A site that mixes oily side chains with charges and exposed backbone poses a chemical problem: a binder must cover the nonpolar surface without leaving buried polar groups short of hydrogen-bond partners. Here the site belongs to L-rhamnose mutarotase from Actinomycetota, and the binder is a nanobody with three binding loops, CDR1 to CDR3. All structures and binding effects are model predictions, so experiments might show otherwise.

Target sequence: MERMCFKFEIHSGTEEVYERAHNEIWPEFAEAILEVGYRNYSLFRRGTEIICYCECIPDIATAQTKMKENYSHLVERWNKEMEPLITKMTDNEGNLFTYDLIWHLNVDAEKL

Starting nanobody: QVQLVESGGGLVQAGDSLRLSCAASGRIPSILSMGWFRQAPGKERERVASIITIWFYPDYADSVKGRFTISRDNAKRTLYLQMNTLKPEDTAVYYCAAQVLNGNWYWGQGTQVTVSS

Co-folded model of the target and the binder:
Amino acid sequence: MERMCFKFEIHSGTEEVYERAHNEIWPEFAEAILEVGYRNYSLFRRGTEIICYCECIPDIATAQTKMKENYSHLVERWNKEMEPLITKMTDNEGNLFTYDLIWHLNVDAEKL
Amino acid sequence: QVQLVESGGGLVQAGDSLRLSCAASGRIPSILSMGWFRQAPGKERERVASIITIWFYPDYADSVKGRFTISRDNAKRTLYLQMNTLKPEDTAVYYCAAQVLNGNWYWGQGTQVTVSS
């Protein structure tokens, strides 16, 4: 399992549209996200700043490969809907604004 | 760790096309972003094109928009740069680079592209 946390910005005035698009996510896209291995895919907003947290089973590389091979048409459609809403994903050097996982309280899998 | 190996560079004439490849190998954290960077003699390294791998979201330097296309084959773990309508100012060493899950960058050793007028 891998955990990922990063941030990006949306255009001022698009907050409601952005939230509604996710609340009304296409069922086939939601199913694709889960099928490729993403879990607890969560978006947090403060003003125009979005923080994305997700978990991936077994790993992000496997999920990216499955998504590209099986669902690239859905990703392309979704990116067209998101493109006018998102201002910036990376710094000028192409770095995602990532957060390090510095601590995680582990729950014994046998107790779940 | 991640090993990146570029190929496809060479000497071409202005107006020609080249396709660069970057093969990723080794035991890896997941790749979050990949890109092509270039460095001409006496200049700082600059970003040419990059892609956010989770969303396949490409971004280009203004100087190459419409001429260069970045793409990725996840199954082969290969990043491509299609360079069309090459100009002498595109002459540089081209590097493949990847940002992995822990935020670190891994760099290839580079491939020379020389465009003669």
């Amino acid at each position: 399992m891998e955990r990922m946390c990063f941030k990006f910005e949306i255009h001022s005035g698009t907050e409601e549209v952005y939230e509604r698009a996710h609340n009304e996510i296409w069922p086939e896209f939601a199913e694709a996200i889960l099928e490729v291995g993403y879990r607890n895919y969560s978006l947090f907003r403060r003003g125009t700043e979005i923080i994305c947290y997700c978990e991936c089973i077994p790993d992000i590389a496997t999920a990216q490969t499955k998504m590209k091979e099986n669902y690239s048409h859905l990703v392309e459609r979704w990116n067209k809907e998101m493109e006018p809403l998102i201002t910036k994903m990376t710094d000028n050097e192409g770095n995602l604004f990532t957060y390090d996982l510095i601590w995680h309280l582990n729950v014994d899998a046998e107790k779940l | 760790q991640v090993q990146l190996v570029e190929s496809g560079g060479g000497l071409v004439q202005a107006g020609d096309s080249l396709r660069l490849s970057c093969a990723a190998s080794g035991r890896i954290p997941s790749i979050l972003s990949m890109g092509w960077f270039r460095q001409a003699p006496g200049k700082e390294r600059e970003r040419v094109a990059s892609i956010i791998t989770i969303w396949f979201y490409p971004d280009y330097a203004d100087s190459v928009k419409g001429r260069f296309t970045i793409s990725r084959d996840n199954a082969k773990r290969t990043l491509y740069l299609q360079m069309n309508t090459l100009k002498p100012e595109d002459t540089a060493v081209y590097y493949c680079a990847a940002q992995v899950l822990n935020g670190n960058w891994y760099w290839g050793q580079g491939t020379q592209v020389t465009v003669s007028s």

Numbering runs sequentially along each chain and follows no antibody scheme. Every substitution is in the binder and is made on the best design so far.

Should the Pro29→Gln + Ser30→Lys + Ile54→Leu variant bind worse than the starting design?

Result: Yes, it is predicted to bind worse. At the start, binder Ser30 in CDR1 hydrogen-bonds to target Glu2 and the backbone of Ile60 and Ala61. Binder Ile54 in CDR2 rests against target Met4 and Tyr38, while position 29 has no lasting contact. The variant cannot be placed reliably, leaving the cause open.

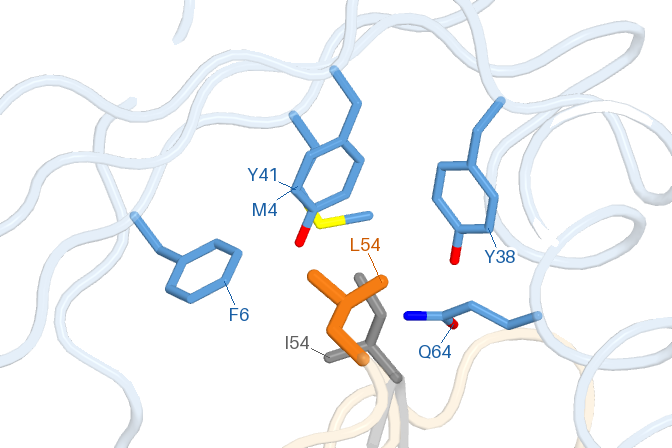
Ile54→Leu near target Met4, Phe6 and Tyr38, with the old side chain gray, the new one orange and target residues blue. Each close-up shows one of several predicted models, with close polar atoms joined by dashes; some don't hold up in repeat predictions, and the text doesn't count them.

Would Pro58→Thr tighten or loosen the grip on the target?

Result: Tighten it, by prediction, and Thr58 is carried forward. Neither residue at this CDR2 position steadily touches the target. Elsewhere, target Leu96 trades packing with binder Ile52 for packing with binder Gln99. The contacts do not explain the gain, though removing proline may relax the backbone.

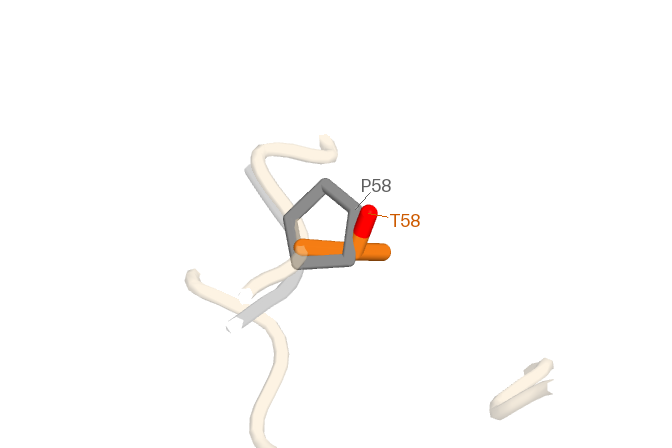
Pro58→Thr, with no target residue near enough to draw.

If Ser30→Asn + Leu101→Tyr were made, would binding suffer?

Result: Yes, predicted binding suffers greatly. Binder Leu101 in CDR3 lies against target Glu2, Met4 and Ile60, sharing partners with binder Ser30. Enlarging both may crowd this patch, but no dependable pose emerges to confirm that.

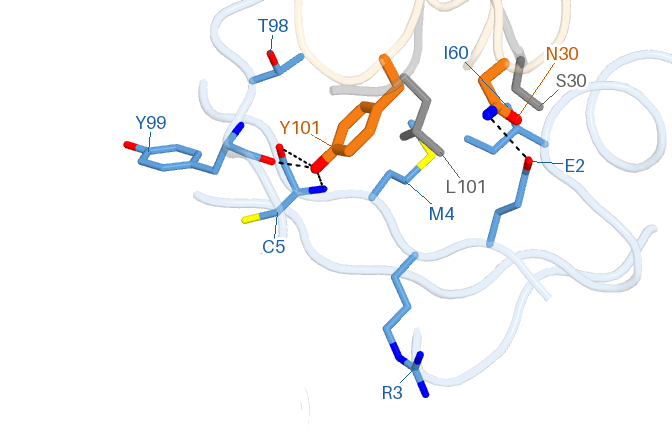
Ser30→Asn + Leu101→Tyr beside target Glu2, Met4 and Ile60.

Should Ile52→Val + Ile54→Phe + Trp105→Phe bind worse than the best design so far?

Result: No, it is expected to bind better, and all three substitutions are kept. Where binder Ile54 touches only target Met4, Phe54 also reaches Phe6, Tyr38, Tyr41 and Cys54 of the target, an aromatic-rich pocket that plausibly suits a ring. Binder position 52 moves from target Met89 and Thr90 to Leu96. In CDR3, position 105 loses its contact with target Gly94 and its hydrogen bond to Asn95. No single substitution can claim the gain.

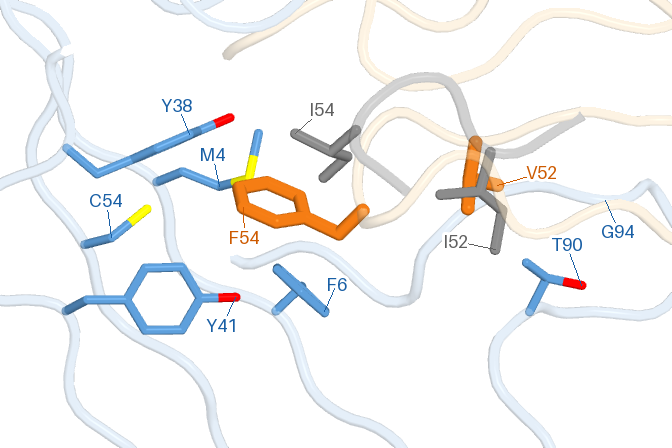
Ile52→Val + Ile54→Phe with target Met4, Phe6, Tyr38, Tyr41 and Thr90.

Would Ser30→Val tighten or loosen the grip?

Result: Loosen it sharply, the prediction says. Valine lacks the hydroxyl with which binder Ser30 bonds to target Glu2, and the variant finds no convincing pose. This lone substitution shows that the position matters, probably through that bond, the fit of a small side chain, or both.

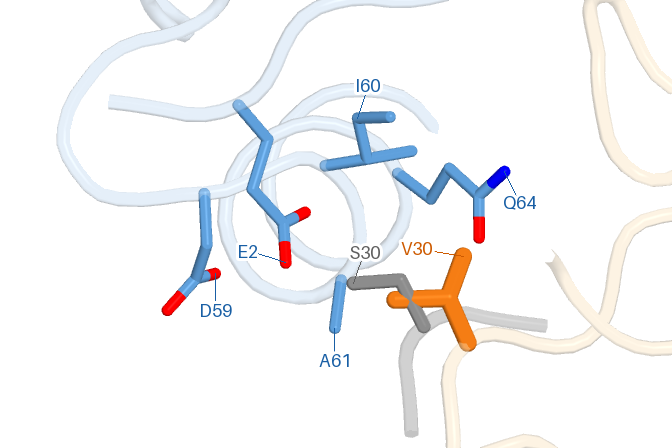
Ser30→Val near target Glu2, Ile60 and Ala61.

If Leu101→Phe were made, would binding suffer?

Result: No, computed binding holds about steady, and Leu101 stays. The ring keeps leucine's contacts with target Glu2 and Met4 and adds Arg3 and Ile60. There seems to be room for it, but touching more residues need not bring a benefit.

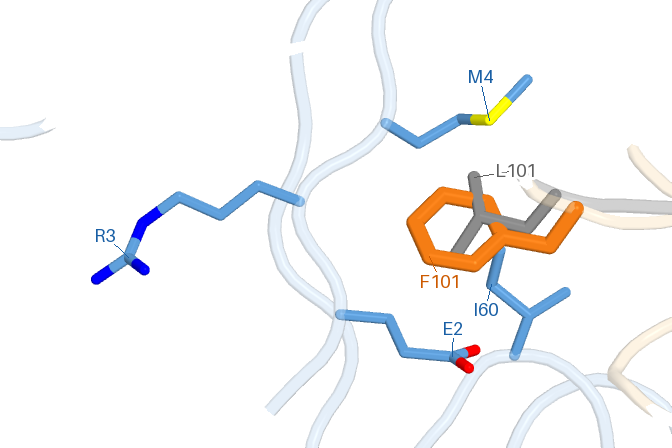
Leu101→Phe with target Glu2, Arg3, Met4 and Ile60.

Should Ser30→Met + Trp55→Phe bind worse than the best design so far?

Result: Yes, it is predicted to bind far worse. Binder Trp55 in CDR2 nestles among target Phe29, Ile33, Tyr38, Tyr41, Met67 and Val75. Phenylalanine may underfill that pocket, while methionine removes the hydroxyl that bonds to target Glu2. Without a reliable pose, both explanations remain inferences.

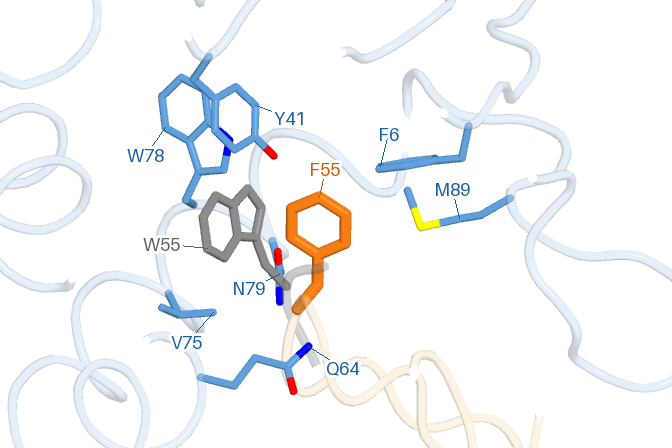
Trp55→Phe near target Tyr41, Val75, Trp78 and Asn79.

Would Ser30→Arg + Tyr57→Arg + Phe105→Tyr tighten or loosen the grip?

Result: Loosen it, as modelled. Binder Arg30 leans on target Glu2 but, despite their opposite charges, does not replace serine's hydrogen bond. In CDR2, binder Arg57 keeps tyrosine's contact with target Met89 and adds Ile86, while binder Tyr105 gains a hydrogen bond to target Asn95. These additions apparently fail to offset what is lost.

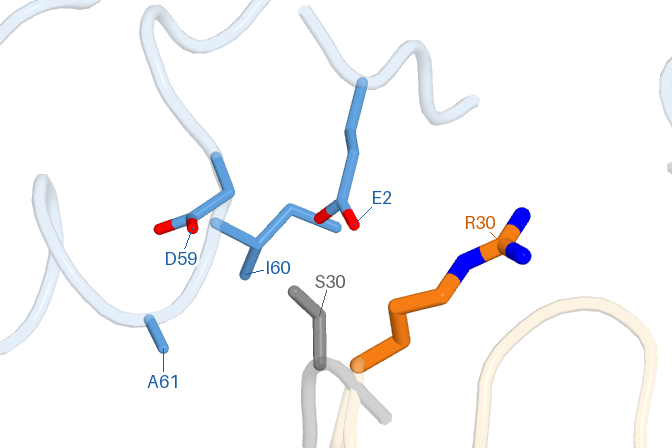
Ser30→Arg beside target Glu2, Asp59, Ile60 and Ala61.

If Thr53→Leu + Phe105→Trp were made, would binding suffer?

Result: No, predicted binding actually improves, and both substitutions are carried forward. Binder Leu53 in CDR2 lies against target Gln64, as threonine does, but offers more nonpolar surface. Binder Trp105 regains contact with target Gly94 and a hydrogen bond to Asn95, which its ring NH can supply and phenylalanine's ring cannot. Binder Leu32 also shifts from target Met4 to Ile60 and Leu96. Either substitution, or both, could account for the gain.

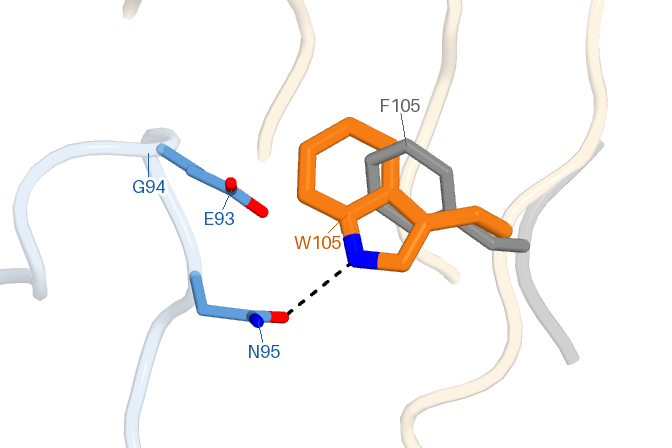
Phe105→Trp with target Glu93, Gly94 and Asn95.

Should the Trp55→Met variant bind worse than the best design so far?

Result: Yes, weaker binding is expected. Methionine preserves the backbone hydrogen bond to target Asn79 and still meets Phe29 and Val75, but loses target Ile33, Tyr38, Tyr41 and Met67. Being hydrophobic seems insufficient in a pocket that accommodates tryptophan's broad double ring.

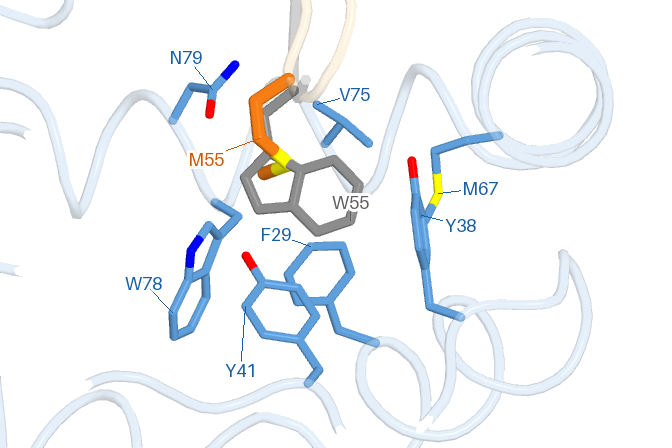
Trp55→Met among target Phe29, Tyr38, Tyr41, Met67 and Val75.

Would Leu53→Thr + Phe56→Asp tighten or loosen the grip?

Result: The computed grip loosens. Binder Thr53 hydrogen-bonds to target Gln64 in place of leucine's packing, and binder Asp56 in CDR2 forms a salt bridge with target Lys68. The price is the ring that covers target Met67, Lys68 and Val75. Polar groups must shed water to pair up, so the new bonds may be worth less than the lost packing.

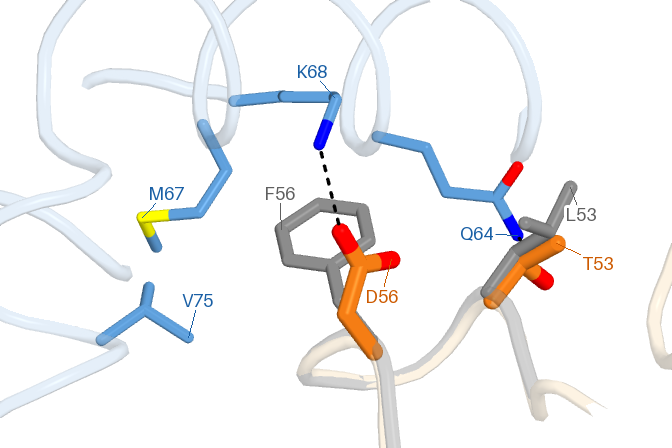
Leu53→Thr + Phe56→Asp near target Gln64, Met67, Lys68 and Val75.

If Leu32→Ile + Phe54→Leu were made, would binding suffer?

Result: Yes, it is predicted to suffer. Binder position 32 in CDR1 keeps target Leu96 but lets go of Ile60. Binder position 54 keeps target Phe6, Tyr38 and Tyr41 but loses Met4 and Cys52. Both side chains remain oily, which suggests that shape and reach matter.

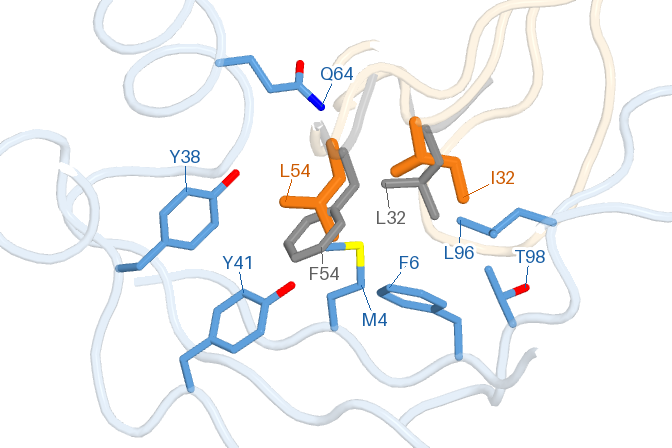
Leu32→Ile + Phe54→Leu with target Met4, Phe6, Tyr38, Tyr41 and Leu96.

Should the Val52→Met variant bind worse than the best design so far?

Result: Yes, far worse by prediction. Both residues touch target Leu96, so the local contact explains little. Elsewhere, binder Ser33 loses its hydrogen bond to target Gly94, and binder Arg47 and Trp55 part from target Glu93 and Val75, respectively. The longer chain may nudge the interface out of alignment.

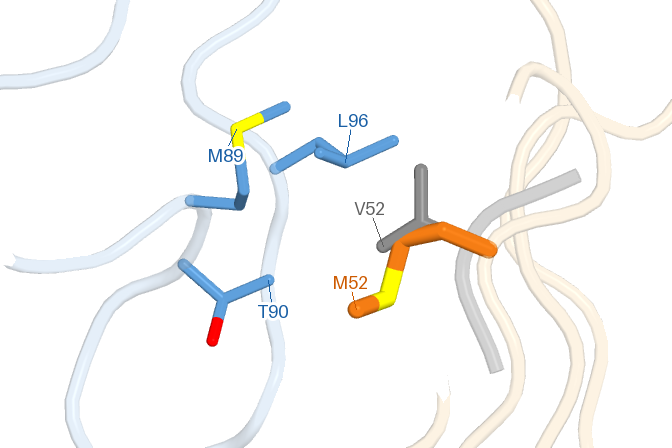
Val52→Met beside target Met89, Thr90 and Leu96.

Would Pro29→Asp + Leu32→Gln + Ser33→Val tighten or loosen the grip?

Result: Loosen it greatly, as modelled. Binder Asp29 only grazes target Ala61, and binder Gln32 gives up target Ile60. Binder Val33 lacks serine's hydrogen bond to the backbone of target Gly94. Binder Ser30 and Ile31 also lose their bonds to target Glu2 and Gln64, suggesting a disturbance across CDR1.

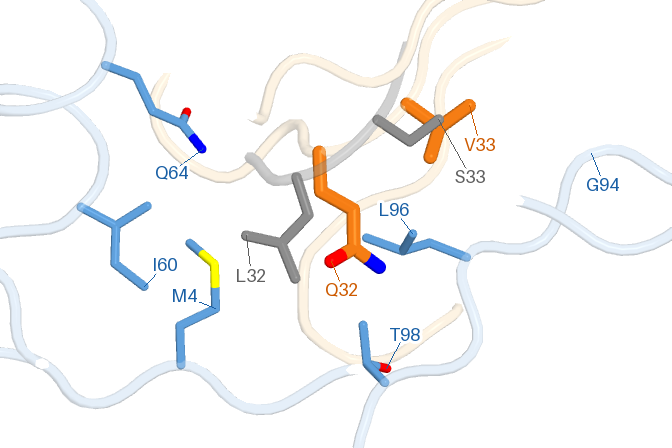
Leu32→Gln + Ser33→Val near target Ile60, Gly94 and Leu96.

If Phe54→Trp + Phe56→Asp were made, would binding suffer?

Result: Yes, computed binding weakens. Binder Trp54 reaches target Phe8 and Met89 and hydrogen-bonds to Tyr41, but leaves target Met4 and Cys52. Binder Asp56 again exchanges ring packing for a salt bridge with target Lys68. Because the two change together, the effect of Trp54 alone is unknown.

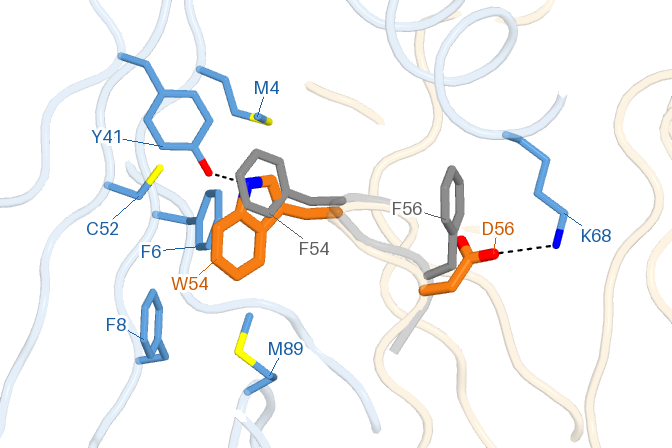
Phe54→Trp + Phe56→Asp with target Phe6, Phe8, Tyr41, Lys68 and Met89.

Should Ser30→Tyr + Tyr57→Thr bind worse than the best design so far?

Result: Yes, much weaker binding is predicted. Binder Ser30 fits against target Glu2 and Ile60, while binder Tyr57 hydrogen-bonds to target Asn79 and touches Met89. A rigid ring may fit poorly at the first position, and threonine may fall short at the second, though there is no trustworthy pose to inspect.

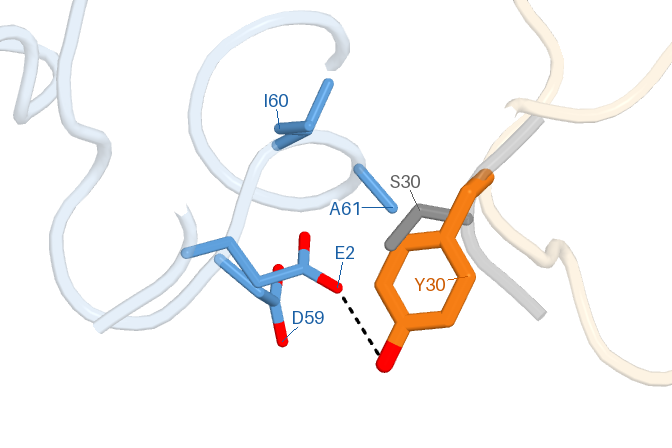
Ser30→Tyr near target Glu2, Asp59, Ile60 and Ala61.

Would Ile31→Val + Gly103→Val tighten or loosen the grip?

Result: It is expected to loosen. Binder position 31 keeps its backbone hydrogen bond to target Gln64. Binder Gly103 in CDR3 merely brushes target Asn95 and Thr98, and valine there makes no stable contact. Binder Leu101 also loses target Met4 and Ile60, so glycine may permit a useful loop shape, although this trial does not isolate it.

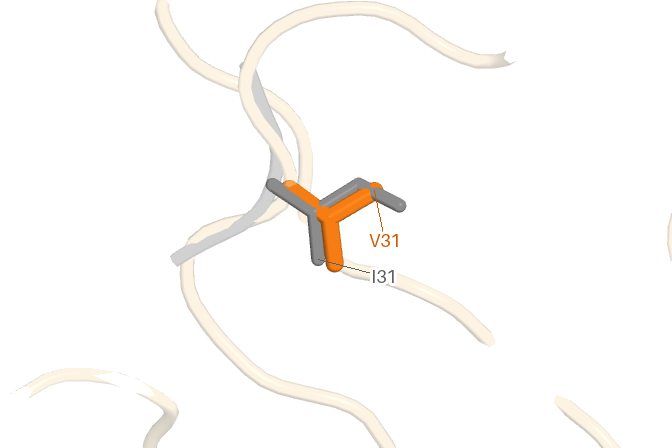
Ile31→Val, with no target residue close enough to appear.

If Pro29→Asp + Phe56→Asp + Leu101→Gln were made, would binding suffer?

Result: Yes, modelled binding suffers. Binder Asp29, like proline, has no steady partner, and binder Asp56 again pairs with target Lys68. Binder Gln101 swaps packing against target Met4 and Ile60 for hydrogen bonds with target Thr98 and Tyr99. Once more, polar contacts seem a poor exchange for nonpolar ones.

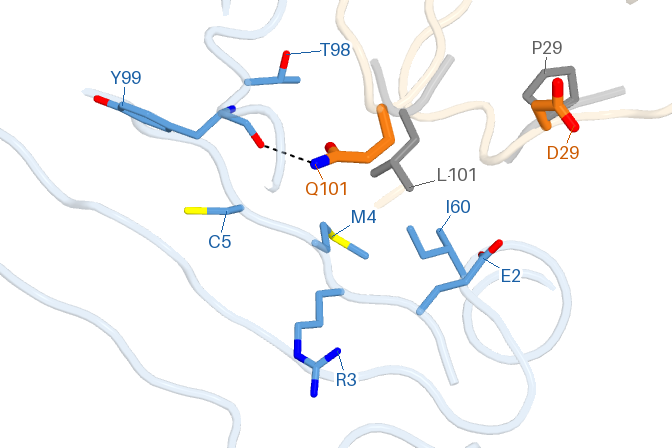
Pro29→Asp + Leu101→Gln with target Met4, Ile60, Thr98 and Tyr99.

Should Phe54→Leu + Trp105→Phe bind worse than the best design so far?

Result: Yes, the prediction is worse binding. Binder Leu54 retains target Phe6 and Tyr38 but loses Met4, Tyr41 and Cys52. Binder Phe105 still touches target Asn95 but forfeits the hydrogen bond and the contact with target Gly94. Both smaller side chains cover less of the site, and either may contribute.

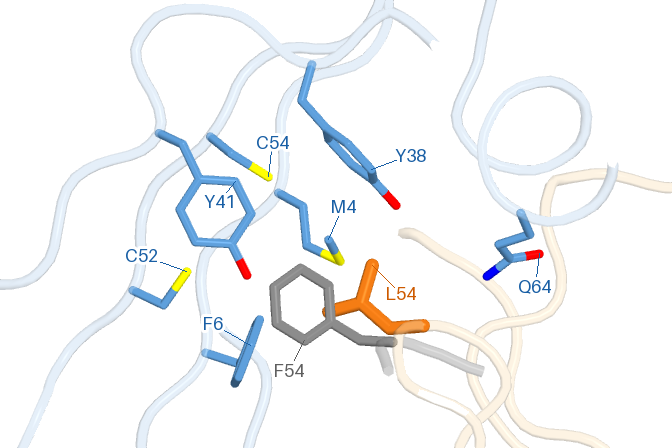
Phe54→Leu among target Met4, Phe6, Tyr38, Tyr41 and Cys52.

The best design overall carries Ile52→Val + Thr53→Leu + Ile54→Phe + Pro58→Thr, with its original Trp105 restored. It is predicted to bind far better than the start, and confidence in its modelled interface is moderate.

Final nanobody: QVQLVESGGGLVQAGDSLRLSCAASGRIPSILSMGWFRQAPGKERERVASIVLFWFYTDYADSVKGRFTISRDNAKRTLYLQMNTLKPEDTAVYYCAAQVLNGNWYWGQGTQVTVSS

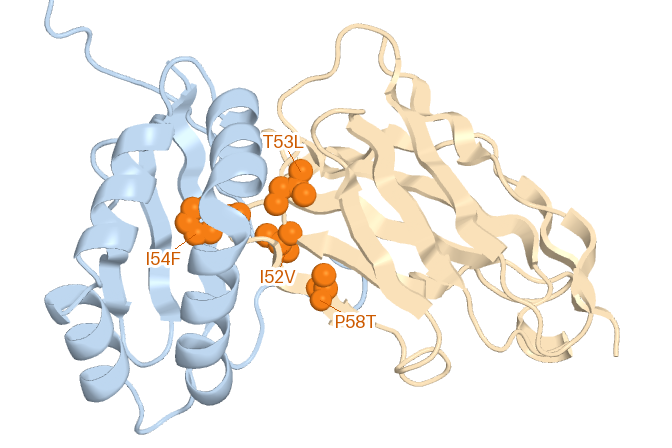
The whole final complex, with the target pale blue, the binder pale orange and side chains that differ from the start as orange spheres.

The predictions favor a binder with an aromatic core in CDR2. Binder Phe54 occupies the pocket around target Met4, Phe6 and Tyr41, binder Trp55 spans target Phe29 to Val75 across the neighboring pocket, and binder Phe56 covers target Met67 and Lys68. Binder Tyr57 adds a hydrogen bond to target Asn79. Of these, only Trp55 is tested by a lone substitution. Beside them, the favored binder has compact Val52, nonpolar Leu53 and Thr58 in place of proline.

Around that core, the predictions favor small hydrogen-bonding serines at binder positions 30 and 33, leucine at 32, leucine or phenylalanine at 101, and tryptophan at 105 against target Gly94 and Asn95. They argue against replacing binder Ser30, since every variant that does so fares worse, and against methionine at 52 or a smaller side chain at 55. With less certainty, because those substitutions come in combination, they also discourage giving up nonpolar packing at binder positions 56 and 101 for a salt bridge or extra hydrogen bonds.